The target is an SCP2 domain-containing protein from the TACK group.

Target sequence (residues cited without a prefix): MSSFEALDGIVKKVQSNPGLLQEFRKFSGKIFQFSLKEGDAFHLSIGPDGTPMLERGNHQSPSATITASDSALVDILTGKADAVQSFFMGKVKVSGDLMSVQGLVNLLKKIR

Starting antibody Fv (heavy chain H: and light chain L:, each numbered sequentially): VH: QVQLVQSGAEVKKPGASVKVSCKASGYTITEYFMHWVRQAPGQGLEWMGEILPGNGGTNYNEKFKSRVTMTRDTSTSTVYMELSSLRSEDTAVYYCARSVLFGIFDLWGQGTTVTVSS VL: DIQMTQSPSSLSASVGDRVTITCRASQGIDNYLAWYQQKPGKAPKLLIYSASSLFTGVPSRFSGSGSGTDFTFTISSLQPEDIATYYCQQFYDSSFTFGQGTKLEIK

The two are predicted to dock like this:
């Protein structure tokens, strides 16, 4: 299972859950770019109503960029690795709007 | 080599303002949060707020929100904390501290003593 | 705000003793807890993050455990240089609250 597939599963859960959609509204207009050491880049865009959309490729103007290997990101998204520890160990790097990334991490752990 | 160096001690009267500086060296300040934590004499640690120097965004503890302002000058790698309408209970050591993400403070300044006396 | 309560407020122990300090959160905070050491007249230093992960360069006699609301900090064999005040601190939400501190003395 790739990190794109793991995140797509979470995105679909949010799209089908009105309560989670409402929580994602705080990220309205934010774009989270994922830059993989192996594999194709992808980005998560949050619409005005909180709807997350996952697309392959690079966005021209992301709010934040998350850089990791595919396996490190899968481990975080599936709960096999702690996100905070992964950042501290240098397995994940983040640039740009760090406050939004912190908020996204906190919300994603509620979803599992 | 990586360090935070704060401005010197301050003595102020009630009602005045104080502005404490925190200069970072050995790392790029736009890649980290900067936090301010104070400690009154014989008391514990109290988080005051944070700034993200890369965009100037701030998040303040509600207790201080009306009196605190945090700013930065990225050209000098310096963050500032200004506390206005000082009271005697604001007498404390004020620390700057950094974090990558979340509030895990892995590097601290030496502290700045602010004394507020009538 | 999430309140952090440490116990005890102070303690005295002998060199070589096992020392235990507890920290309780007013709500669940998963493993989002850090421990700091502050020696007299000095800034705090990070010892442990994520409840149990030892920060770089911290001696292995320091350890932490717990999740949810109840957390424990342990020094397996107390050394003279461990005289300090110890603080827990939550980073679960953006209030970043500290415990009131535990003052440790060598008797």
């Amino acid at each position: 299972m790739s990190s794109f597939e793991a995140l797509d599963g979470i995105v679909k859960k949010v799209q089908s859950n009105p309560g989670l959609l409402q929580e994602f509204r705080k990220f309205s207009g934010k774009i989270f770019q994922f830059s993989l050491k192996e594999g194709d880049a992808f980005h998560l865009s949050i619409g005005p109503d909180g709807t997350p959309m996952l697309e392959r490729g690079n966005h021209q103007s992301p709010s934040a960029t998350i850089t990791a290997s595919d396996s490190a990101l899968v481990d975080i998204l599936t709960g096999k690795a702690d996100a905070v520890q992964s950042f501290f160990m240098g397995k994940v790097k983040v640039s740009g709007d760090l406050m939004s990334v912190q908020g996204l991490v906190n919300l994603l752990k509620k979803i599992r | 080599q990586v360090q935070l160096v704060q401005s010197g001690a301050e003595v102020k009267k009630p009602g005045a303002s104080v502005k404490v500086s925190c200069k970072a060296s050995g790392y790029t300040i736009t890649e980290y949060f900067m936090h301010w934590v104070r400690q009154a004499p014989g008391q514990g640690l109290e988080w005051m707020g944070e700034i993200l120097p890369g965009n100037g965004g701030t998040n303040y503890n509600e207790k201080f929100k009306s009196r605190v302002t945090m700013t930065r000058d990225t050209s000098t790698s310096t963050v500032y904390m200004e506390l206005s309408s000082l009271r005697s209970e604001d007498t404390a050591v004020y620390y700057c501290a950094r974090s990558v993400l979340f509030g895990i403070f892995d590097l601290w300044g030496q502290g700045t003593t602010v004394t507020v006396s009538s | 705000d999430i309140q952090m309560t440490q116990s005890p407020s102070s303690l005295s122990a002998s060199v070589g003793d096992r020392v235990t300090i507890t920290c309780r959160a007013s709500q669940g905070i998963d493993n989002y807890l850090a421990w700091y050491q502050q020696k007299p007249g000095k800034a705090p230093k990070l010892l442990i993050y994520s409840a149990s992960s030892l920060f770089t360069g911290v001696p292995s006699r320091f350890s932490g455990s717990g999740s949810g609301t109840d957390f424990t900090f342990t020094i397996s064999s107390l050394q003279p240089e461990d005289i300090a005040t110890y603080y827990c601190q939550q980073f679960y939400d953006s209030s970043f609250t500290f415990g009131q501190g535990t003052k440790l003395e060598i008797k």

Nothing here has been made or tested, so all structures and binding effects are computed predictions.

The first variant is H:L52D, in CDR-H2. The starting Fv has no reliable docked position, so H:Leu52 has no contacts to assign. The model estimates that the mutation greatly boosts binding, and this variant becomes the current lead. H:Asp52 lies against Leu98 and Met99 and hydrogen-bonds to their backbone. These residues begin a helix, where free amide groups would suit a carboxylate, which may outweigh repulsion from nearby Asp97.

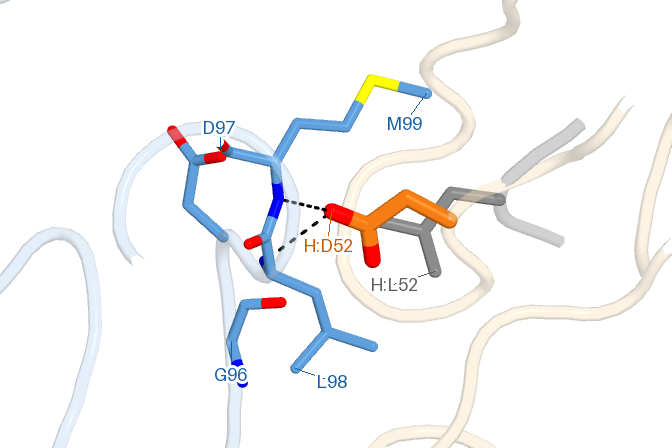
H:L52D beside Gly96, Asp97, Leu98 and Met99, with the old side chain gray, the new one orange and the target blue. In every panel, a dashed line is a polar contact in that particular model; the text counts only contacts that most of the models share.

Next is H:F33Y + L:Y32F. In CDR-H1, H:Phe33 rests on Leu98, Met99 and Gln102, while L:Tyr32 in CDR-L1 hydrogen-bonds to Lys109. The prediction places the pair far below the current lead. H:Tyr33 adds a hydrogen bond to the Met99 backbone but leaves Gln102, L:Phe32 only grazes Lys109, and H:Phe102 comes off Ala83. Either the added or the removed hydroxyl could be responsible.

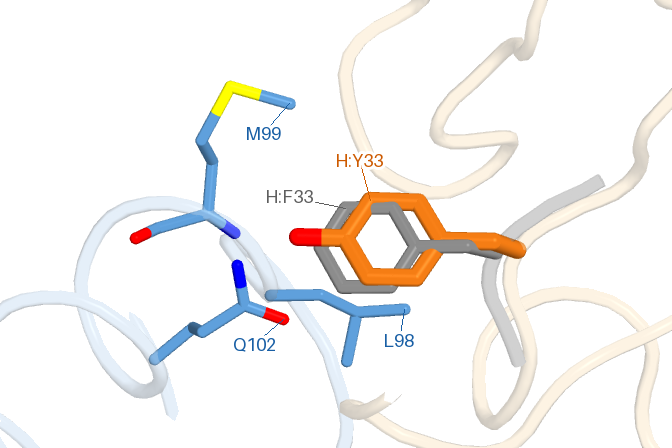
H:F33Y with Leu98, Met99 and Gln102.

H:V100H changes a CDR-H3 residue that contacts Phe88. Predicted affinity: maintained, and the lead is unchanged. H:His100 meets Phe87 instead. Nearby contacts reshuffle, with L:Tyr49 replacing L:Phe91 on Val84, so gains and losses probably cancel.

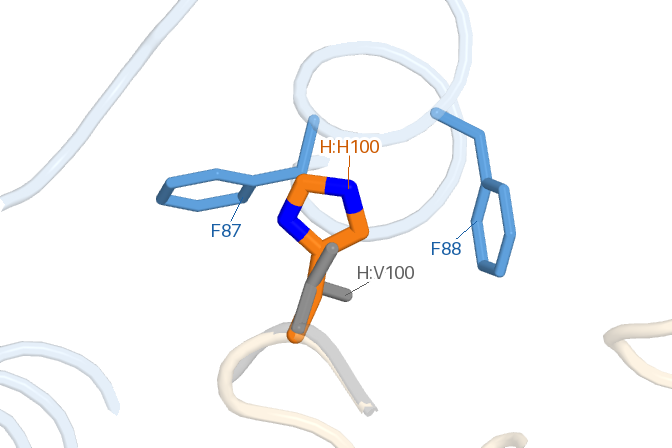
H:V100H with Phe87 and Phe88.

H:D52T + H:L101R alters the aspartate at the Leu98 and Met99 backbone, along with a CDR-H3 leucine nestled among Phe87, Val94, Val101 and Gln102. The model estimates sharply diminished binding, so the lead stays. No dependable complex emerges. Losing the carboxylate and putting a charge in a greasy pocket are both plausible causes, and this variant cannot separate them.

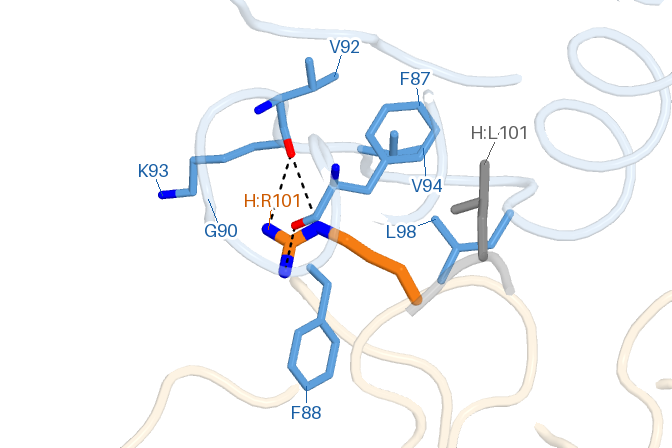
H:L101R with Phe87, Phe88, Val94, Leu98 and neighboring target residues.

In H:M34I + L:N31K, from CDR-H1 and CDR-L1, neither original residue has a consistent target contact. The computed ranking puts the pair above the current lead, and both mutations are carried forward. H:Ile34 stays clear of the target, while L:Lys31 just reaches Asp82. H:Thr30 gains a hydrogen bond to Ser95, although those from H:Leu101 to Gln102 and L:Tyr32 to Lys109 disappear. Charge attraction to Asp82 may help, but so might a loop adjustment around H:Ile34.

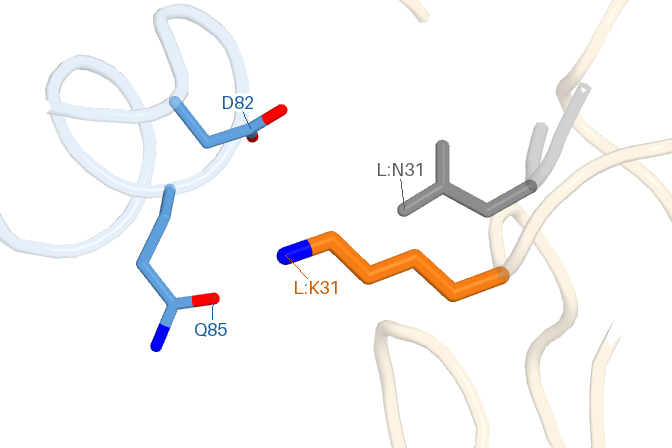
L:N31K with Asp82 and Gln85.

H:N59F + H:V100F replaces a CDR-H2 asparagine that brushes Met99 and the valine now touching both Phe87 and Phe88. Expected affinity: much worse, and neither mutation is kept. H:Phe59 settles on Met99, but H:Phe100 retains only Phe87, and H:Thr30 loses its hydrogen bonds to Ser95 and Gly96. The two added rings may shift the heavy chain out of position.

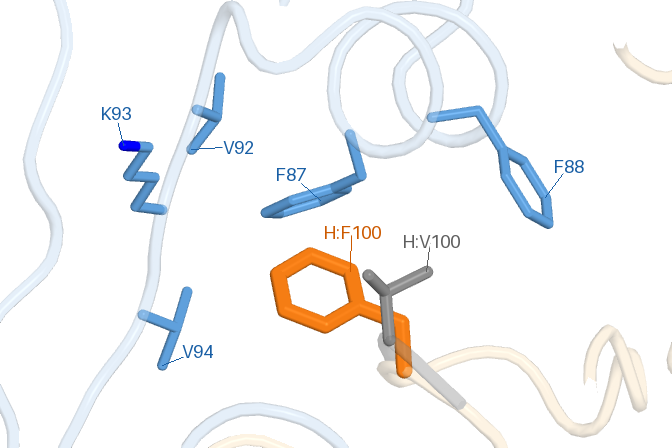
H:V100F with Phe87, Phe88, Val92, Lys93 and Val94.

H:F33L + H:L101V shrinks two hydrophobic side chains. H:Phe33 covers Leu98, Met99 and Gln102, and H:Leu101 contacts Phe87, Val94, Leu98, Val101 and Gln102. The model estimates stronger binding, making this the current lead. H:Leu33 keeps the same partners, while H:Val101 gives up Phe87 and Val94. H:Tyr32 now meets Phe87, and H:Glu50 contacts Met99 and hydrogen-bonds to Gln102, as the contacts to Ser95 and Gly96 fall away. Less bulk may let this helix seat better, though the credit cannot be divided.

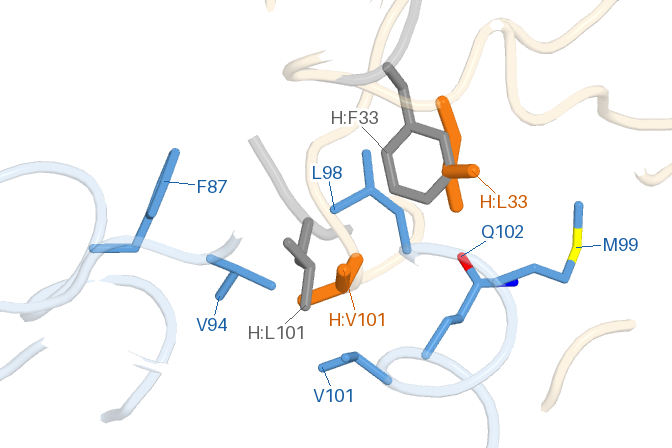
H:L101V and H:F33L with Phe87, Val94, Leu98, Met99, Val101 and Gln102.

L:F55V removes a CDR-L2 ring that leans on Phe88. The prediction places it level with the current lead, which is retained. L:Val55 makes no lasting target contact. The ring therefore seems dispensable, perhaps because L:Tyr49 also covers Phe88.

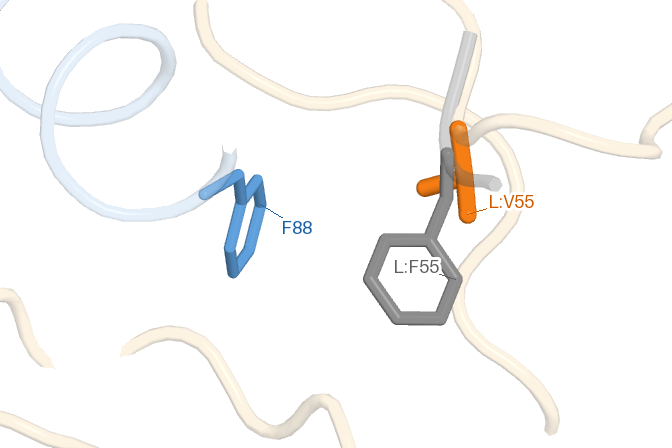
L:F55V with Phe88.

H:E31G + H:V101W changes a CDR-H1 glutamate that skims Leu98 and the valine set against Leu98, Val101 and Gln102. Modelled affinity: worsened, and the pair is dropped. H:Gly31 still skims Leu98. H:Trp101 reaches Phe87, Val94 and Val105 but leaves Leu98, and H:Phe102 loses Ala83. The indole may crowd the pocket despite its wider reach, or glycine may loosen CDR-H1.

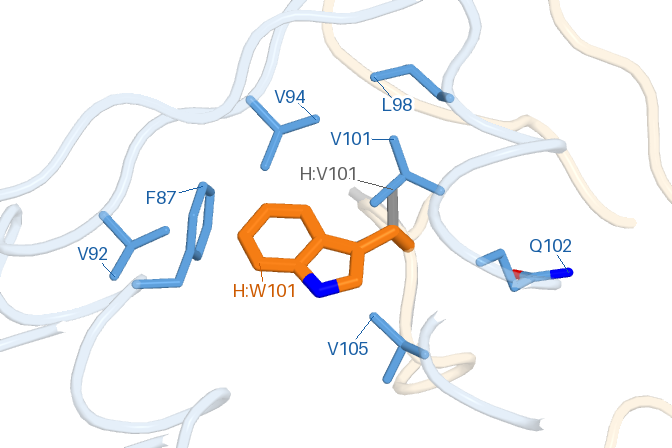
H:V101W with Phe87, Val92, Val94, Leu98, Val101, Gln102 and Val105.

H:Y32D + L:Y49R swaps two tyrosines for charged residues. H:Tyr32 sits on Phe87, and the framework residue L:Tyr49 spans Val84, Gln85 and Phe88. The model estimates a large loss of binding, and the lead stands. The Fv no longer docks convincingly. Both rings cover a mostly nonpolar helix face, where either charge would probably be costly to bury.

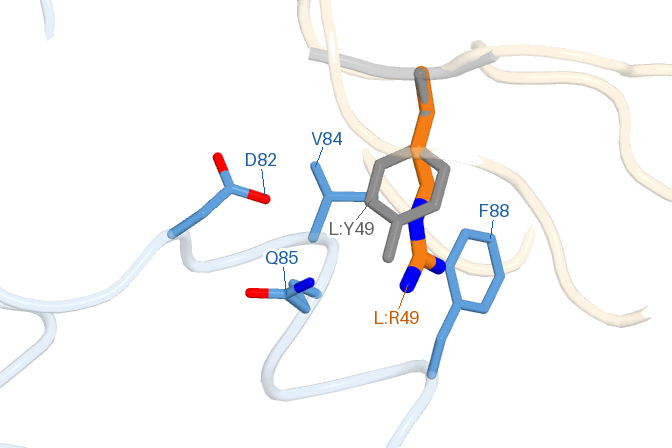
L:Y49R laid onto the earlier design's pose, with Asp82, Val84, Gln85 and Phe88.

L:Y49Q changes only the tyrosine across Val84, Gln85 and Phe88, this time to a neutral residue. The computed ranking puts it far below the current lead. L:Gln49 holds only Phe88. H:Ile104 moves from Val84 to Phe88, H:Tyr32 loses Phe87, and H:Leu33 loses Gln102. The broad ring appears to steady the pose for both chains, which neither glutamine nor arginine would readily do.

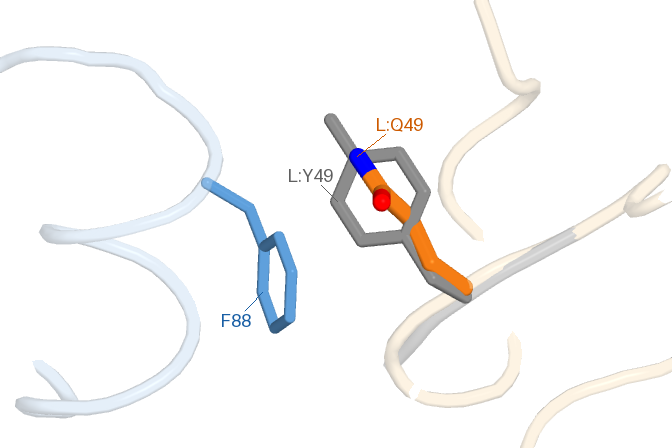
L:Y49Q beside Phe88, with the old binder laid onto the new pose.

H:L33P replaces the leucine lying over Leu98, Met99 and Gln102. Predicted affinity: worsened, so the leucine stays. H:Pro33 touches Leu98 alone, and H:Val101 slips from the target's Val101 toward Val94. Proline is probably too short to cover this patch and may also constrain the loop.

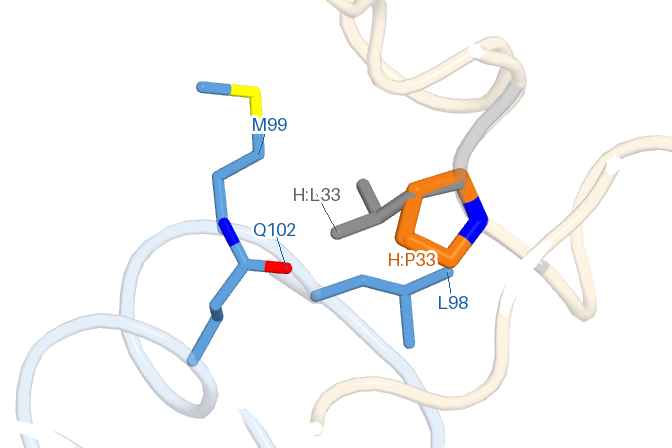
H:L33P with Leu98, Met99 and Gln102.

L:K31R + L:S53N involves the lysine that now forms a salt bridge with Asp82, plus a CDR-L2 serine at the fringe of Gln85. The model estimates essentially unchanged binding, and the lead remains. L:Arg31 preserves the salt bridge, while L:Asn53 only brushes Asp82 and Gln85. Either positive side chain seems to serve this loop aspartate.

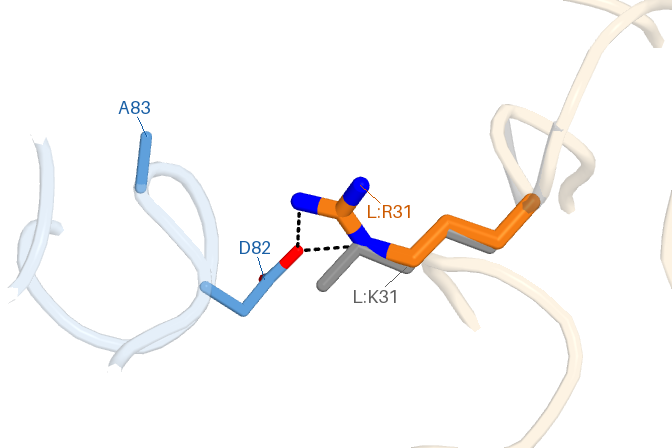
L:K31R with Asp82 and Ala83.

H:V101M + L:F55V revisits the valine on Leu98, Val101 and Gln102 and the ring on Phe88. The prediction places the pair below the current lead. H:Met101 trades Leu98 for Val94, L:Val55 again sits off the target, and H:Ile104 takes over from H:Asp106 on Phe88. Because L:F55V alone is about neutral, methionine is the likelier cause. Like tryptophan, it may be too long to sit snugly against Leu98.

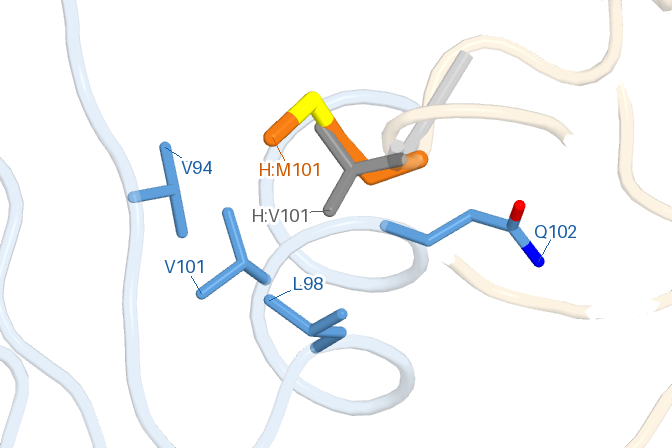
H:V101M with Val94, Leu98, Val101 and Gln102.

L:S50H + L:D93N changes a CDR-L2 serine hydrogen-bonded to Asp82 and a CDR-L3 aspartate in glancing contact with Asn106. Expected affinity: much worse, and the pair is set aside. L:His50 keeps the hydrogen bond and presses against Asp82, while L:Asn93 remains marginal. L:Ser94 gains a hydrogen bond to Gln102, and H:Tyr32 leaves Phe87. These modest changes do not explain so large a drop.

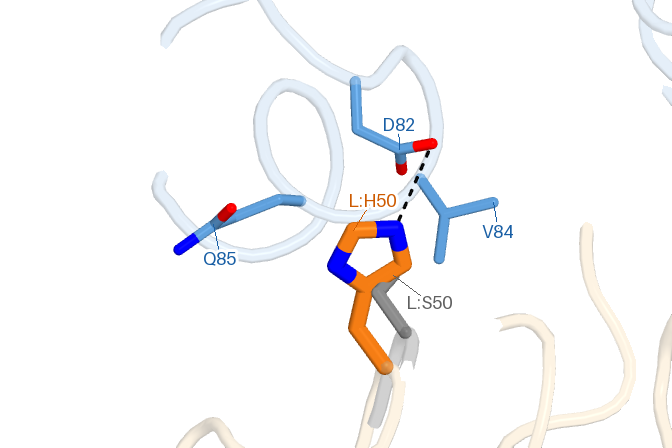
L:S50H with Asp82, Val84 and Gln85.

H:L33H + L:Y92R replaces the leucine on Leu98, Met99 and Gln102 and a CDR-L3 tyrosine that lies along Lys109 and hydrogen-bonds to it through its own backbone. The model estimates greatly diminished binding, so the lead is kept. No credible binding position remains. Histidine brings polarity to a largely hydrophobic patch and arginine may repel Lys109, and either could be the cause.

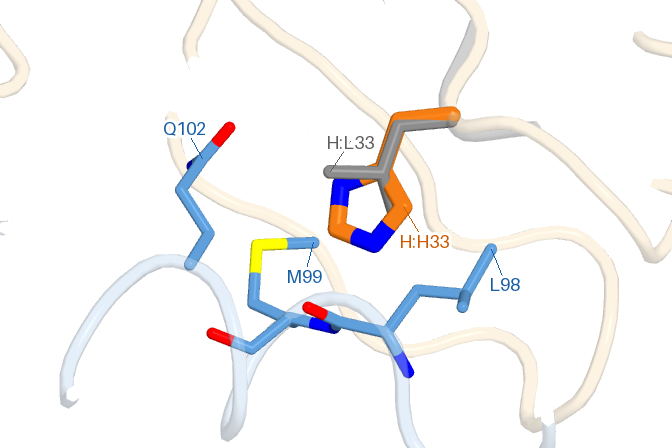
H:L33H laid onto the earlier design's pose, with Leu98, Met99 and Gln102.

The best design overall carries H:F33L + H:M34I + H:L52D + H:L101V + L:N31K. It is predicted to bind far better than the starting Fv, through a confidently modelled interface.

Final sequence: VH: QVQLVQSGAEVKKPGASVKVSCKASGYTITEYLIHWVRQAPGQGLEWMGEIDPGNGGTNYNEKFKSRVTMTRDTSTSTVYMELSSLRSEDTAVYYCARSVVFGIFDLWGQGTTVTVSS VL: DIQMTQSPSSLSASVGDRVTITCRASQGIDKYLAWYQQKPGKAPKLLIYSASSLFTGVPSRFSGSGSGTDFTFTISSLQPEDIATYYCQQFYDSSFTFGQGTKLEIK

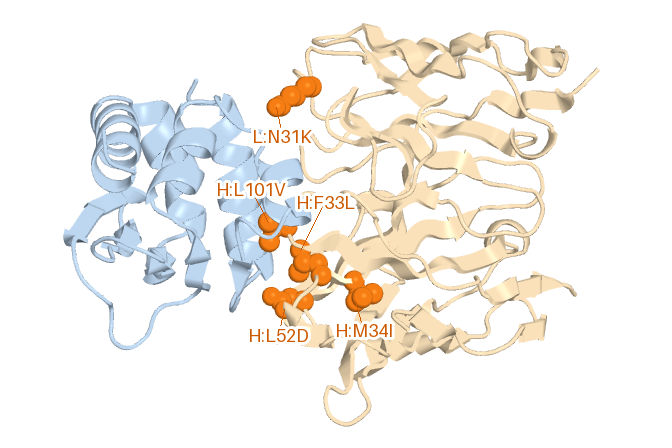
The final complex, with the target pale blue, the binder pale orange and the side chains that differ from the start as orange spheres.

The predictions favor a binder that covers two hydrophobic helical patches and makes polar contacts at their edges. On the Leu98 and Met99 side, they favor aspartate at H:52 to engage the backbone, with moderately sized aliphatic residues nearby, leucine at H:33 and valine at H:101. On the face running from Ala83 to Phe88, tyrosine at L:49 is the best-supported requirement. H:Tyr32, H:Val100, H:Phe102 and H:Ile104 complete that cover, although the last two are never varied. At the rim, Asp82 pairs with lysine or arginine at L:31 and with L:Ser50, H:Glu50 hydrogen-bonds to Gln102, and L:Tyr32, L:Phe91 and L:Tyr92 meet Lys109. L:55 tolerates a smaller side chain.

The predictions disfavor glutamine in place of the L:49 ring and proline at H:33. With less certainty, since the evidence comes from paired mutations, they also disfavor long or bulky residues at H:101, charges on the hydrophobic patches and a positive charge facing Lys109. Reaching more target residues does not by itself improve predicted binding.